User: The target is a carboxymuconolactone decarboxylase-like domain-containing protein from Rhodobacterales.

Target sequence: MAHNPAVLDGFLSFWAALDQSGLSAEDREVICMDMAVQNGCHYCVPAHLGMAQARGVDMVMIEQIAQGALLSGNSRAAKLQGLTRRLVETGGQLSDGELEQARADGFDNAQLVAIVAEIAHCHFTNSFNRLARTEPDAHFPDWP

Starting minibinder: SRFDRLQRRFRRKYRARVRELARDDPDPDDYSDYARDAFLETIDDFRDLYDDAKDRGDDDDEGDELLRALRVLLRFLKSLLA

Computed backbone of the complex, before any changes:
Amino acid sequence: MAHNPAVLDGFLSFWAALDQSGLSAEDREVICMDMAVQNGCHYCVPAHLGMAQARGVDMVMIEQIAQGALLSGNSRAAKLQGLTRRLVETGGQLSDGELEQARADGFDNAQLVAIVAEIAHCHFTNSFNRLARTEPDAHFPDWP
Amino acid sequence: SRFDRLQRRFRRKYRARVRELARDDPDPDDYSDYARDAFLETIDDFRDLYDDAKDRGDDDDEGDELLRALRVLLRFLKSLLA
Repeated sequence: MAHNPAVLDGFLSFWAALDQSGLSAEDREVICMDMAVQNGCHYCVPAHLGMAQARGVDMVMIEQIAQGALLSGNSRAAKLQGLTRRLVETGGQLSDGELEQARADGFDNAQLVAIVAEIAHCHFTNSFNRLARTEPDAHFPDWP
Repeated sequence: SRFDRLQRRFRRKYRARVRELARDDPDPDDYSDYARDAFLETIDDFRDLYDDAKDRGDDDDEGDELLRALRVLLRFLKSLLA
């Protein structure tokens, strides 16, 4: 990414905006982990485990997503994982009923914008790490 | 979290450096060089923070949290250099 500094600068600005988007750290880690698993980004999965741990989110739940599971039940995390998959599958073209259900599940319009933005951020990082062939932990020898 | 505060500090320092370089040299065609230089310099600051914290050898929970958060952040920043 640093080989194109204009893109790097834009990415860092977008990352800063996501930090203030209104989604909780847990919301963001659910989106990013599910995206990493579905995209098959081998670097991104362990990277997001580390970030989730450093942020103090529910690691039992995040590890389930990392293993490819669909979360069960009616938790916010389960609803968000399902919504993320539908947004990715449809390219944002949710039916009126799906959009109504998302709002009923507690995702208001500002959060829906933030979820779409987080998905785009994850697509960018996942695609770049796969293109660059980033290896897990290989870049920091002797660091756990 | 400490990680969230460190990443905000990183982005703030990076942005401040870009603005300083752009003000001191107002050629808009050089913006890409300002962004690259600011990013590398700010990474070096945070690598120094990690090394200083590690050399201090603080074994309490606050020292361990700092090192863990810096390691996670630095690994992410390293991935952007690839």

All structures and outcomes here are computed, with none measured experimentally. How does the first trial, F3->L with L74->M, fare?

Expert: It ranks about the same, so the starting design remains the template. On binder helix 1, leucine keeps F3's contact with target A54 and trades R55 for M51. On helix 3, methionine stays against target W143, adding a backbone hydrogen bond to it and a contact with P144. Hydrogen bonds lost by binder Q7 and R75 may offset these gains.

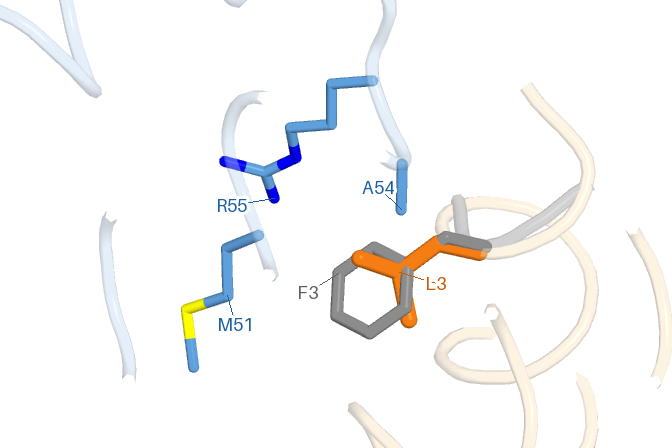
F3->L beside target M51, A54 and R55, with the old side chain gray, the new one orange and target residues blue. Dashes in these pictures mark polar contacts in a single prediction; the text goes by what most predictions agree on, which may be fewer bonds.

User: What about R8->E, F39->Y and R75->Y?

Expert: Together they rank worse. Position 8 only grazes the target either way. F39, on binder helix 2, rests against target L8 and L12, whereas tyrosine keeps only L8. Y75 lies against target Y43, A47 and H139 but gives up arginine's salt bridge to D137 and hydrogen bond to P144. No single substitution can take the blame.

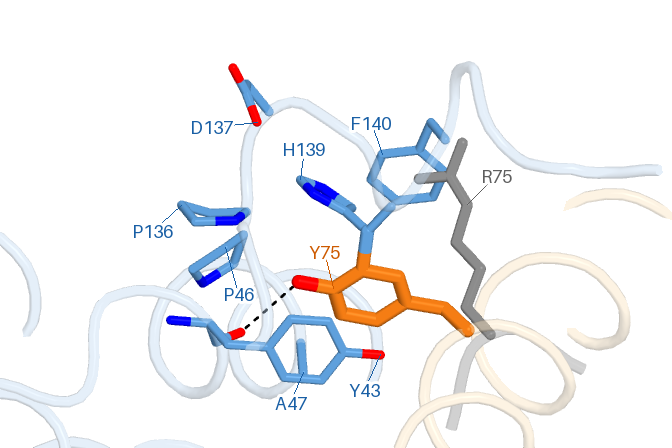
R75->Y among target Y43, A47, D137 and H139.

User: And Y14->K with R15->Q?

Expert: This pair ranks far worse. In the template, both helix 1 residues engage target D9, while Y14 also covers target L12 and R15 hydrogen-bonds to target S13. The variant cannot be placed reliably on the target, so its contacts are unknown.

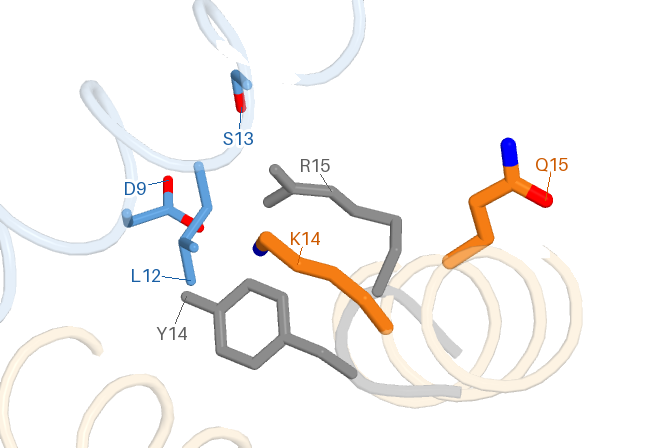
Y14->K and R15->Q overlaid on the template's pose, near target D9, L12 and S13.

User: How do R8->V and F39->M do?

Expert: They rank worse than the template. Position 8 still only brushes target D19. Methionine at 39, like tyrosine, holds target L8 but loses L12, suggesting that hydrophobicity without the shape to span both leucines is insufficient.

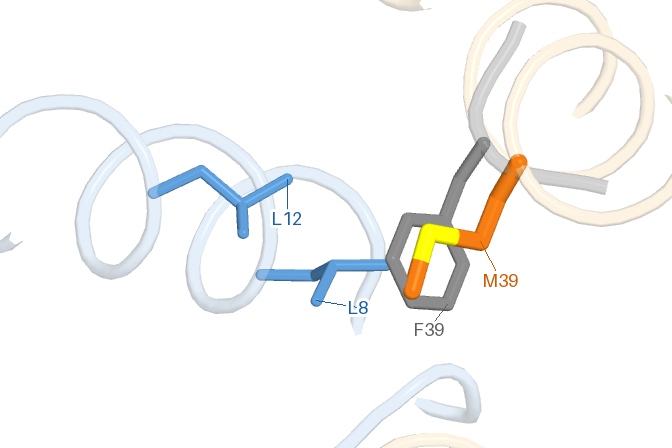
F39->M beside target L8 and L12.

User: What does R47->K do?

Expert: The ranking is essentially unchanged, and the template stays. Arginine on helix 2 has no lasting target contact, while lysine reaches target W143, as binder L81 now does. These additions bring no evident benefit.

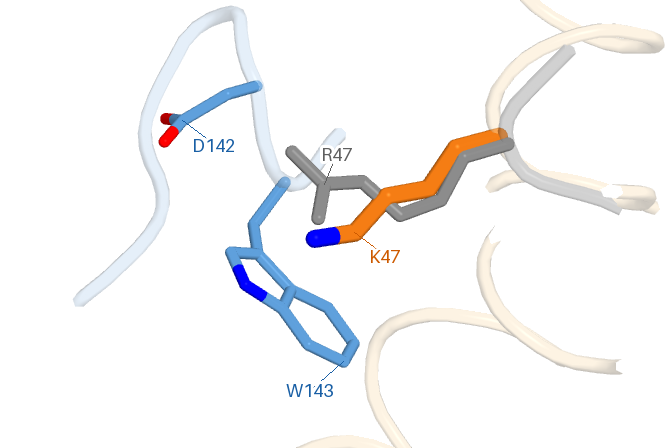
R47->K near target D142 and W143.

User: And R75->V?

Expert: It ranks about level and is not kept. Valine loses the salt bridge to target D137, but preserves the backbone hydrogen bond to Y43 and sits against the rings of Y43 and F140. Nonpolar contact may compensate for the missing charge pair.

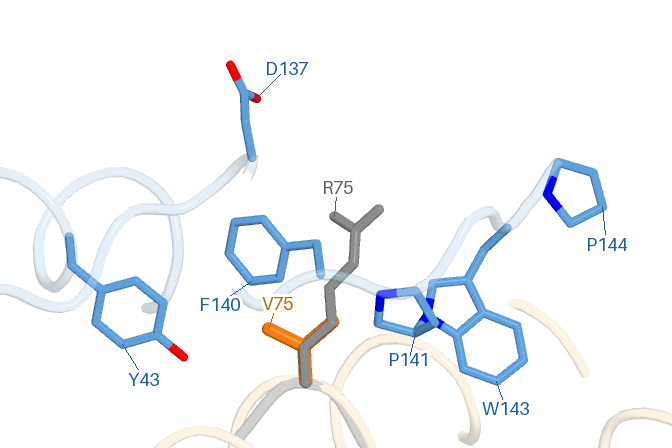
R75->V among target Y43, D137, F140 and P144.

User: What happens with F76->W and A82->Q?

Expert: The design ranks much as before, so neither is adopted. On helix 3, tryptophan keeps target W15 and M51 and exchanges F11 for Y43 and T125, so the site seems to accommodate a larger ring. At the binder's end, Q82 swaps a backbone hydrogen bond with target M1 for one with H3, and touches F128.

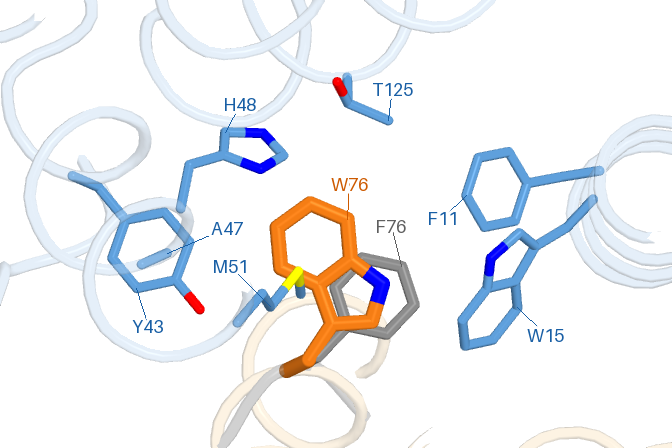
F76->W among target F11, W15, Y43, M51 and T125.

User: How about R75->M with K78->E?

Expert: It roughly ties with the template, which stays. Methionine replaces the salt bridge to target D137 with nonpolar contacts to Y43, A47 and F140, much as valine does. Glutamate loses K78's contact with target F140 and finds no stable partner.

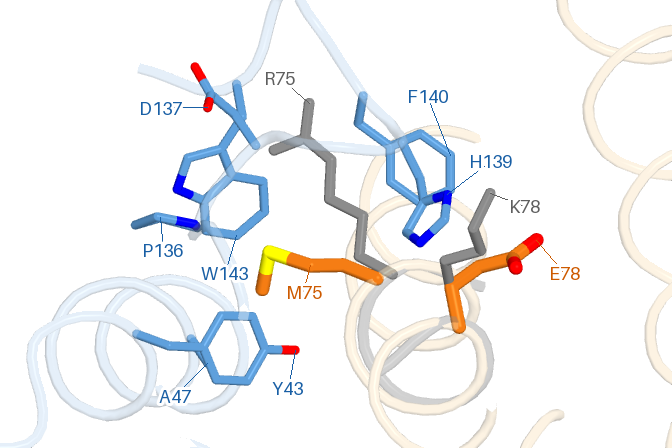
R75->M and K78->E near target Y43, A47, D137 and F140.

User: What about R15->Q alone?

Expert: It ranks about the same and is not carried forward. Glutamine gives up both the salt bridge to target D9 and the hydrogen bond to S13, so these appear dispensable. That points to Y14->K, alone or in combination, as the source of the earlier large drop.

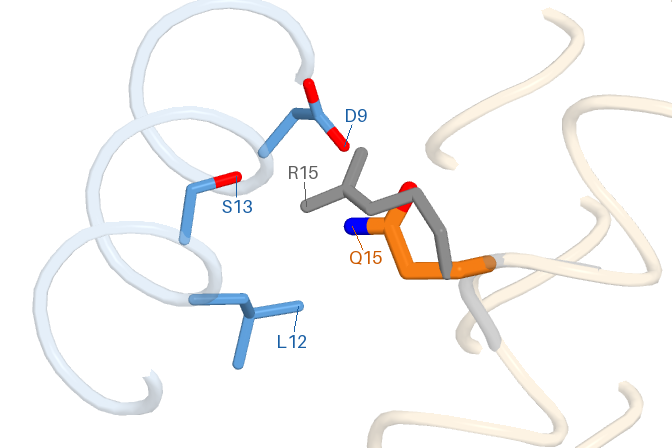
R15->Q beside target D9, L12 and S13.

User: And Q7->E with L73->K?

Expert: This trial ranks worse. Glutamate trades Q7's hydrogen bonds to target W15 and D19 for a salt bridge with R55. Lysine contacts target W15 more fully than L73 does, but brings positive charge near target R55. Neighbouring binder V72, F76 and S79 all lose contacts, so the pair may unsettle helix 3.

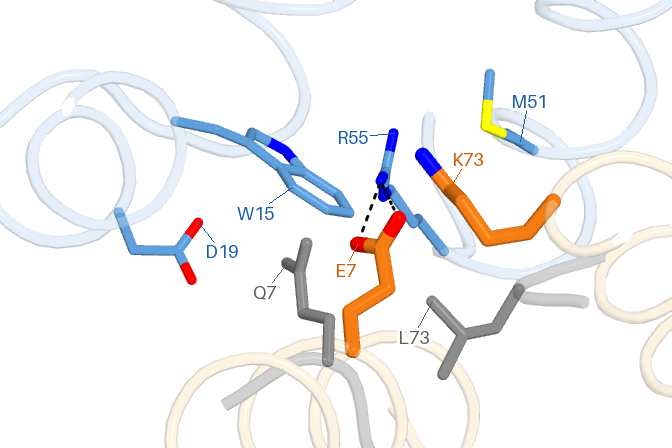
Q7->E and L73->K among target W15, D19, M51 and R55.

User: What comes of F39->A?

Expert: Alanine ranks worse. It scarcely reaches target L8 and loses L12, and binder Q7 and R11 shed contacts too. This single substitution supports the inference that phenylalanine matters by bridging both leucines, which none of its replacements does.

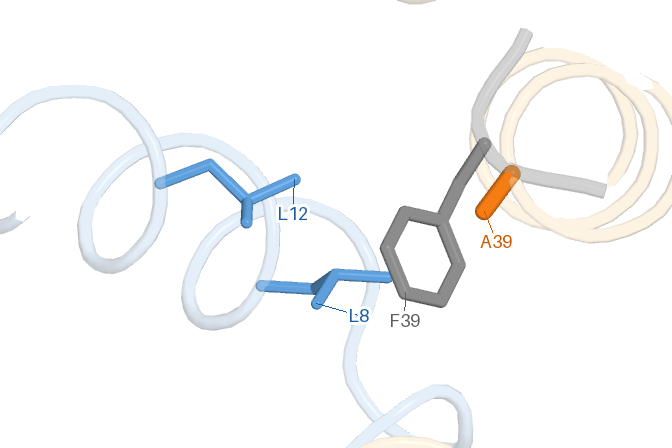
F39->A beside target L8 and L12.

User: How does F3->L fare with Y14->I?

Expert: The combination ranks far worse. F3 normally meets target A54 and R55, and binder Y14 meets target D9 and L12, but the variant has no dependable predicted placement. Since F3->L is tolerated in the first trial, losing Y14 is the likelier cause.

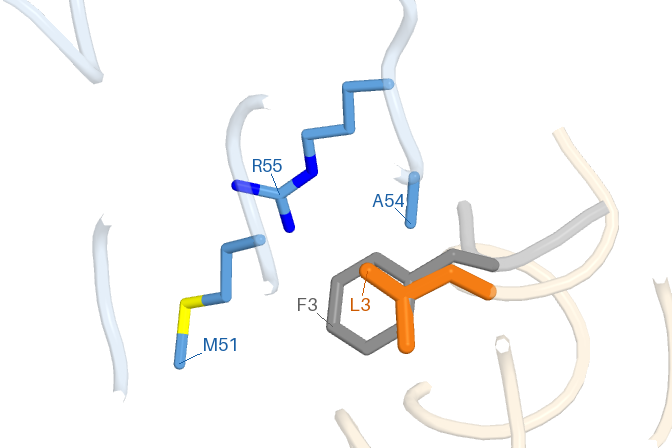
F3->L near target M51, A54 and R55.

User: And R11->L?

Expert: It ranks better and becomes the template. Leucine gives up arginine's salt bridge to target D19, keeps W15 and A16, and adds L12. This part of binder helix 1 faces a largely nonpolar patch on a target helix, which probably suits a compact hydrophobic side chain better than a long charged one.

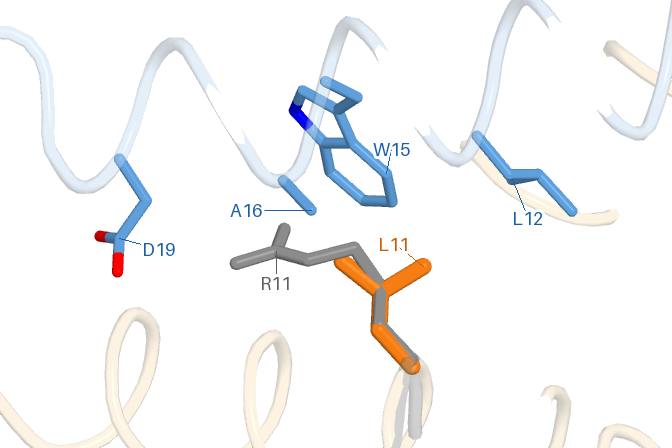
R11->L among target L12, W15, A16 and D19.

User: What about R8->Q, Y14->W and R68->Q?

Expert: Against the new template, they rank worse. R8 now has a salt bridge to target D19, which glutamine reduces to a hydrogen bond. Tryptophan touches target D9 and L12 but lacks tyrosine's hydrogen bond to D9, and position 68 draws back from target Q53. Any of these losses could contribute.

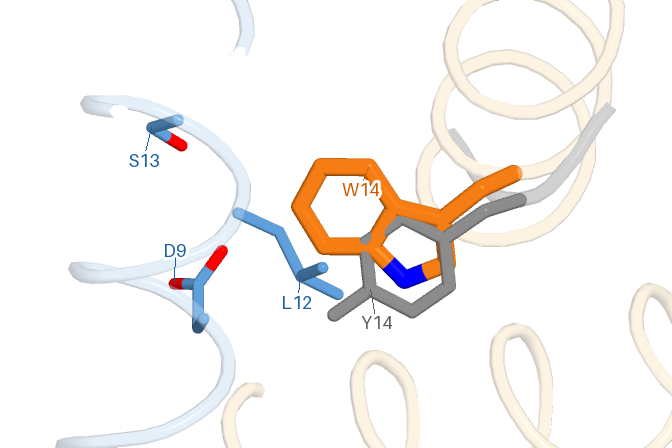
Y14->W beside target D9, L12 and S13.

User: How do R68->N and K78->R do?

Expert: The pair ranks better, and both join L11 in the template. Asparagine loses target Q53 and only skims A54. Arginine at 78 keeps lysine's contacts with target F140 and W143, adding a hydrogen bond to Y43 and a salt bridge to D137. Its broad guanidinium group can serve several partners at once, a plausible explanation, though neither substitution is tested alone.

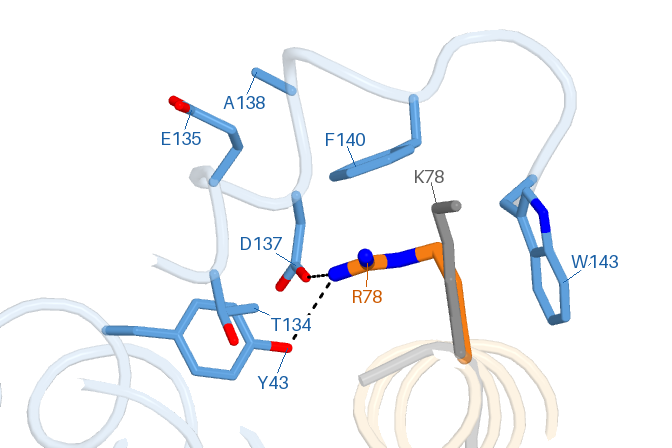
K78->R among target Y43, D137, F140 and W143.

User: And Q7->K, S32->P and R47->K?

Expert: These rank better, and all three are kept. K7 stays against target W15, gaining a hydrogen bond to its backbone and a salt bridge to D19, despite the positive R28 nearby. Binder R8 meanwhile loses its own bridge to D19. Proline touches target P5 as serine does. K47 keeps target W143 but loses the hydrogen bond that R47 makes to the D142 backbone in this template. R47->K alone is neutral in the earlier trial, so K7 or P32 seems more likely responsible, but their effects are not separated.

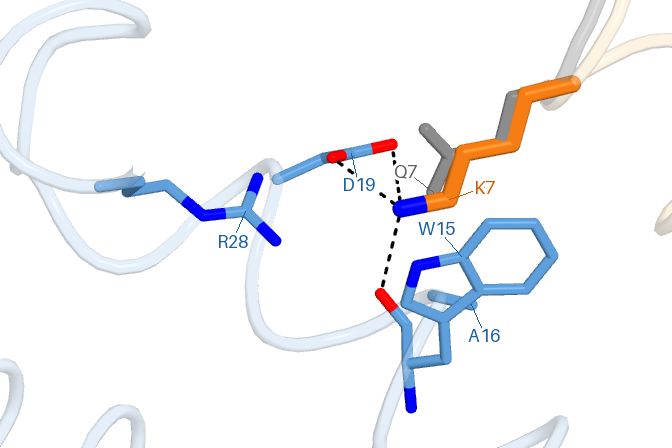
Q7->K among target W15, A16, D19 and R28.

User: Which design is best overall, and what does this target want?

Expert: The best carries Q7->K, R11->L, S32->P, R47->K, R68->N and K78->R. It ranks far better than the start, with a confidently predicted interface.

Final sequence: SRFDRLKRRFLRKYRARVRELARDDPDPDDYPDYARDAFLETIDDFKDLYDDAKDRGDDDDEGDELLNALRVLLRFLRSLLA

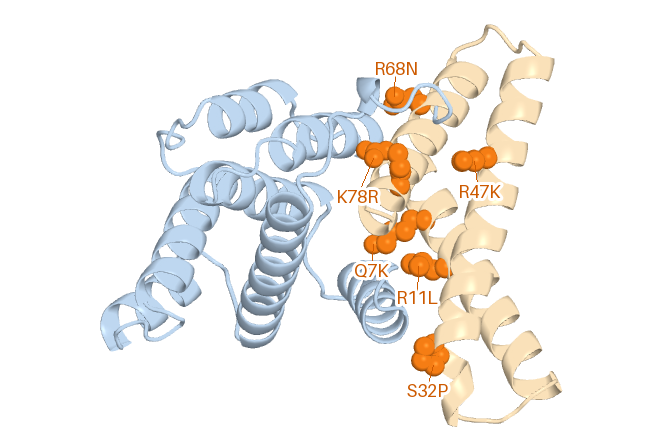
The final complex, with the target pale blue, the binder pale orange and side chains that differ from the start as orange spheres.

On binder helices 1 and 2, the predictions favor nonpolar cover for target L8, L12, W15 and A16: leucine at 11, phenylalanine at 39, and tyrosine at 14, whose hydroxyl can also bond to target D9. On helix 3, V72, F76 and L80 supply further hydrophobic contact around target F11 and M51, although 72 and 80 are never varied.

Positive side chains facing target acids also appear favored, with lysine at 7 for D19 and arginine at 78 for D137, though each arrives with other substitutions. Not every salt bridge matters, as binder position 15 tolerates glutamine and 75 accepts valine or methionine.

The predictions argue against replacing binder Y14 or F39 and, more tentatively, against pairing an acid at 7 with a lysine at 73, near target D19 and R55.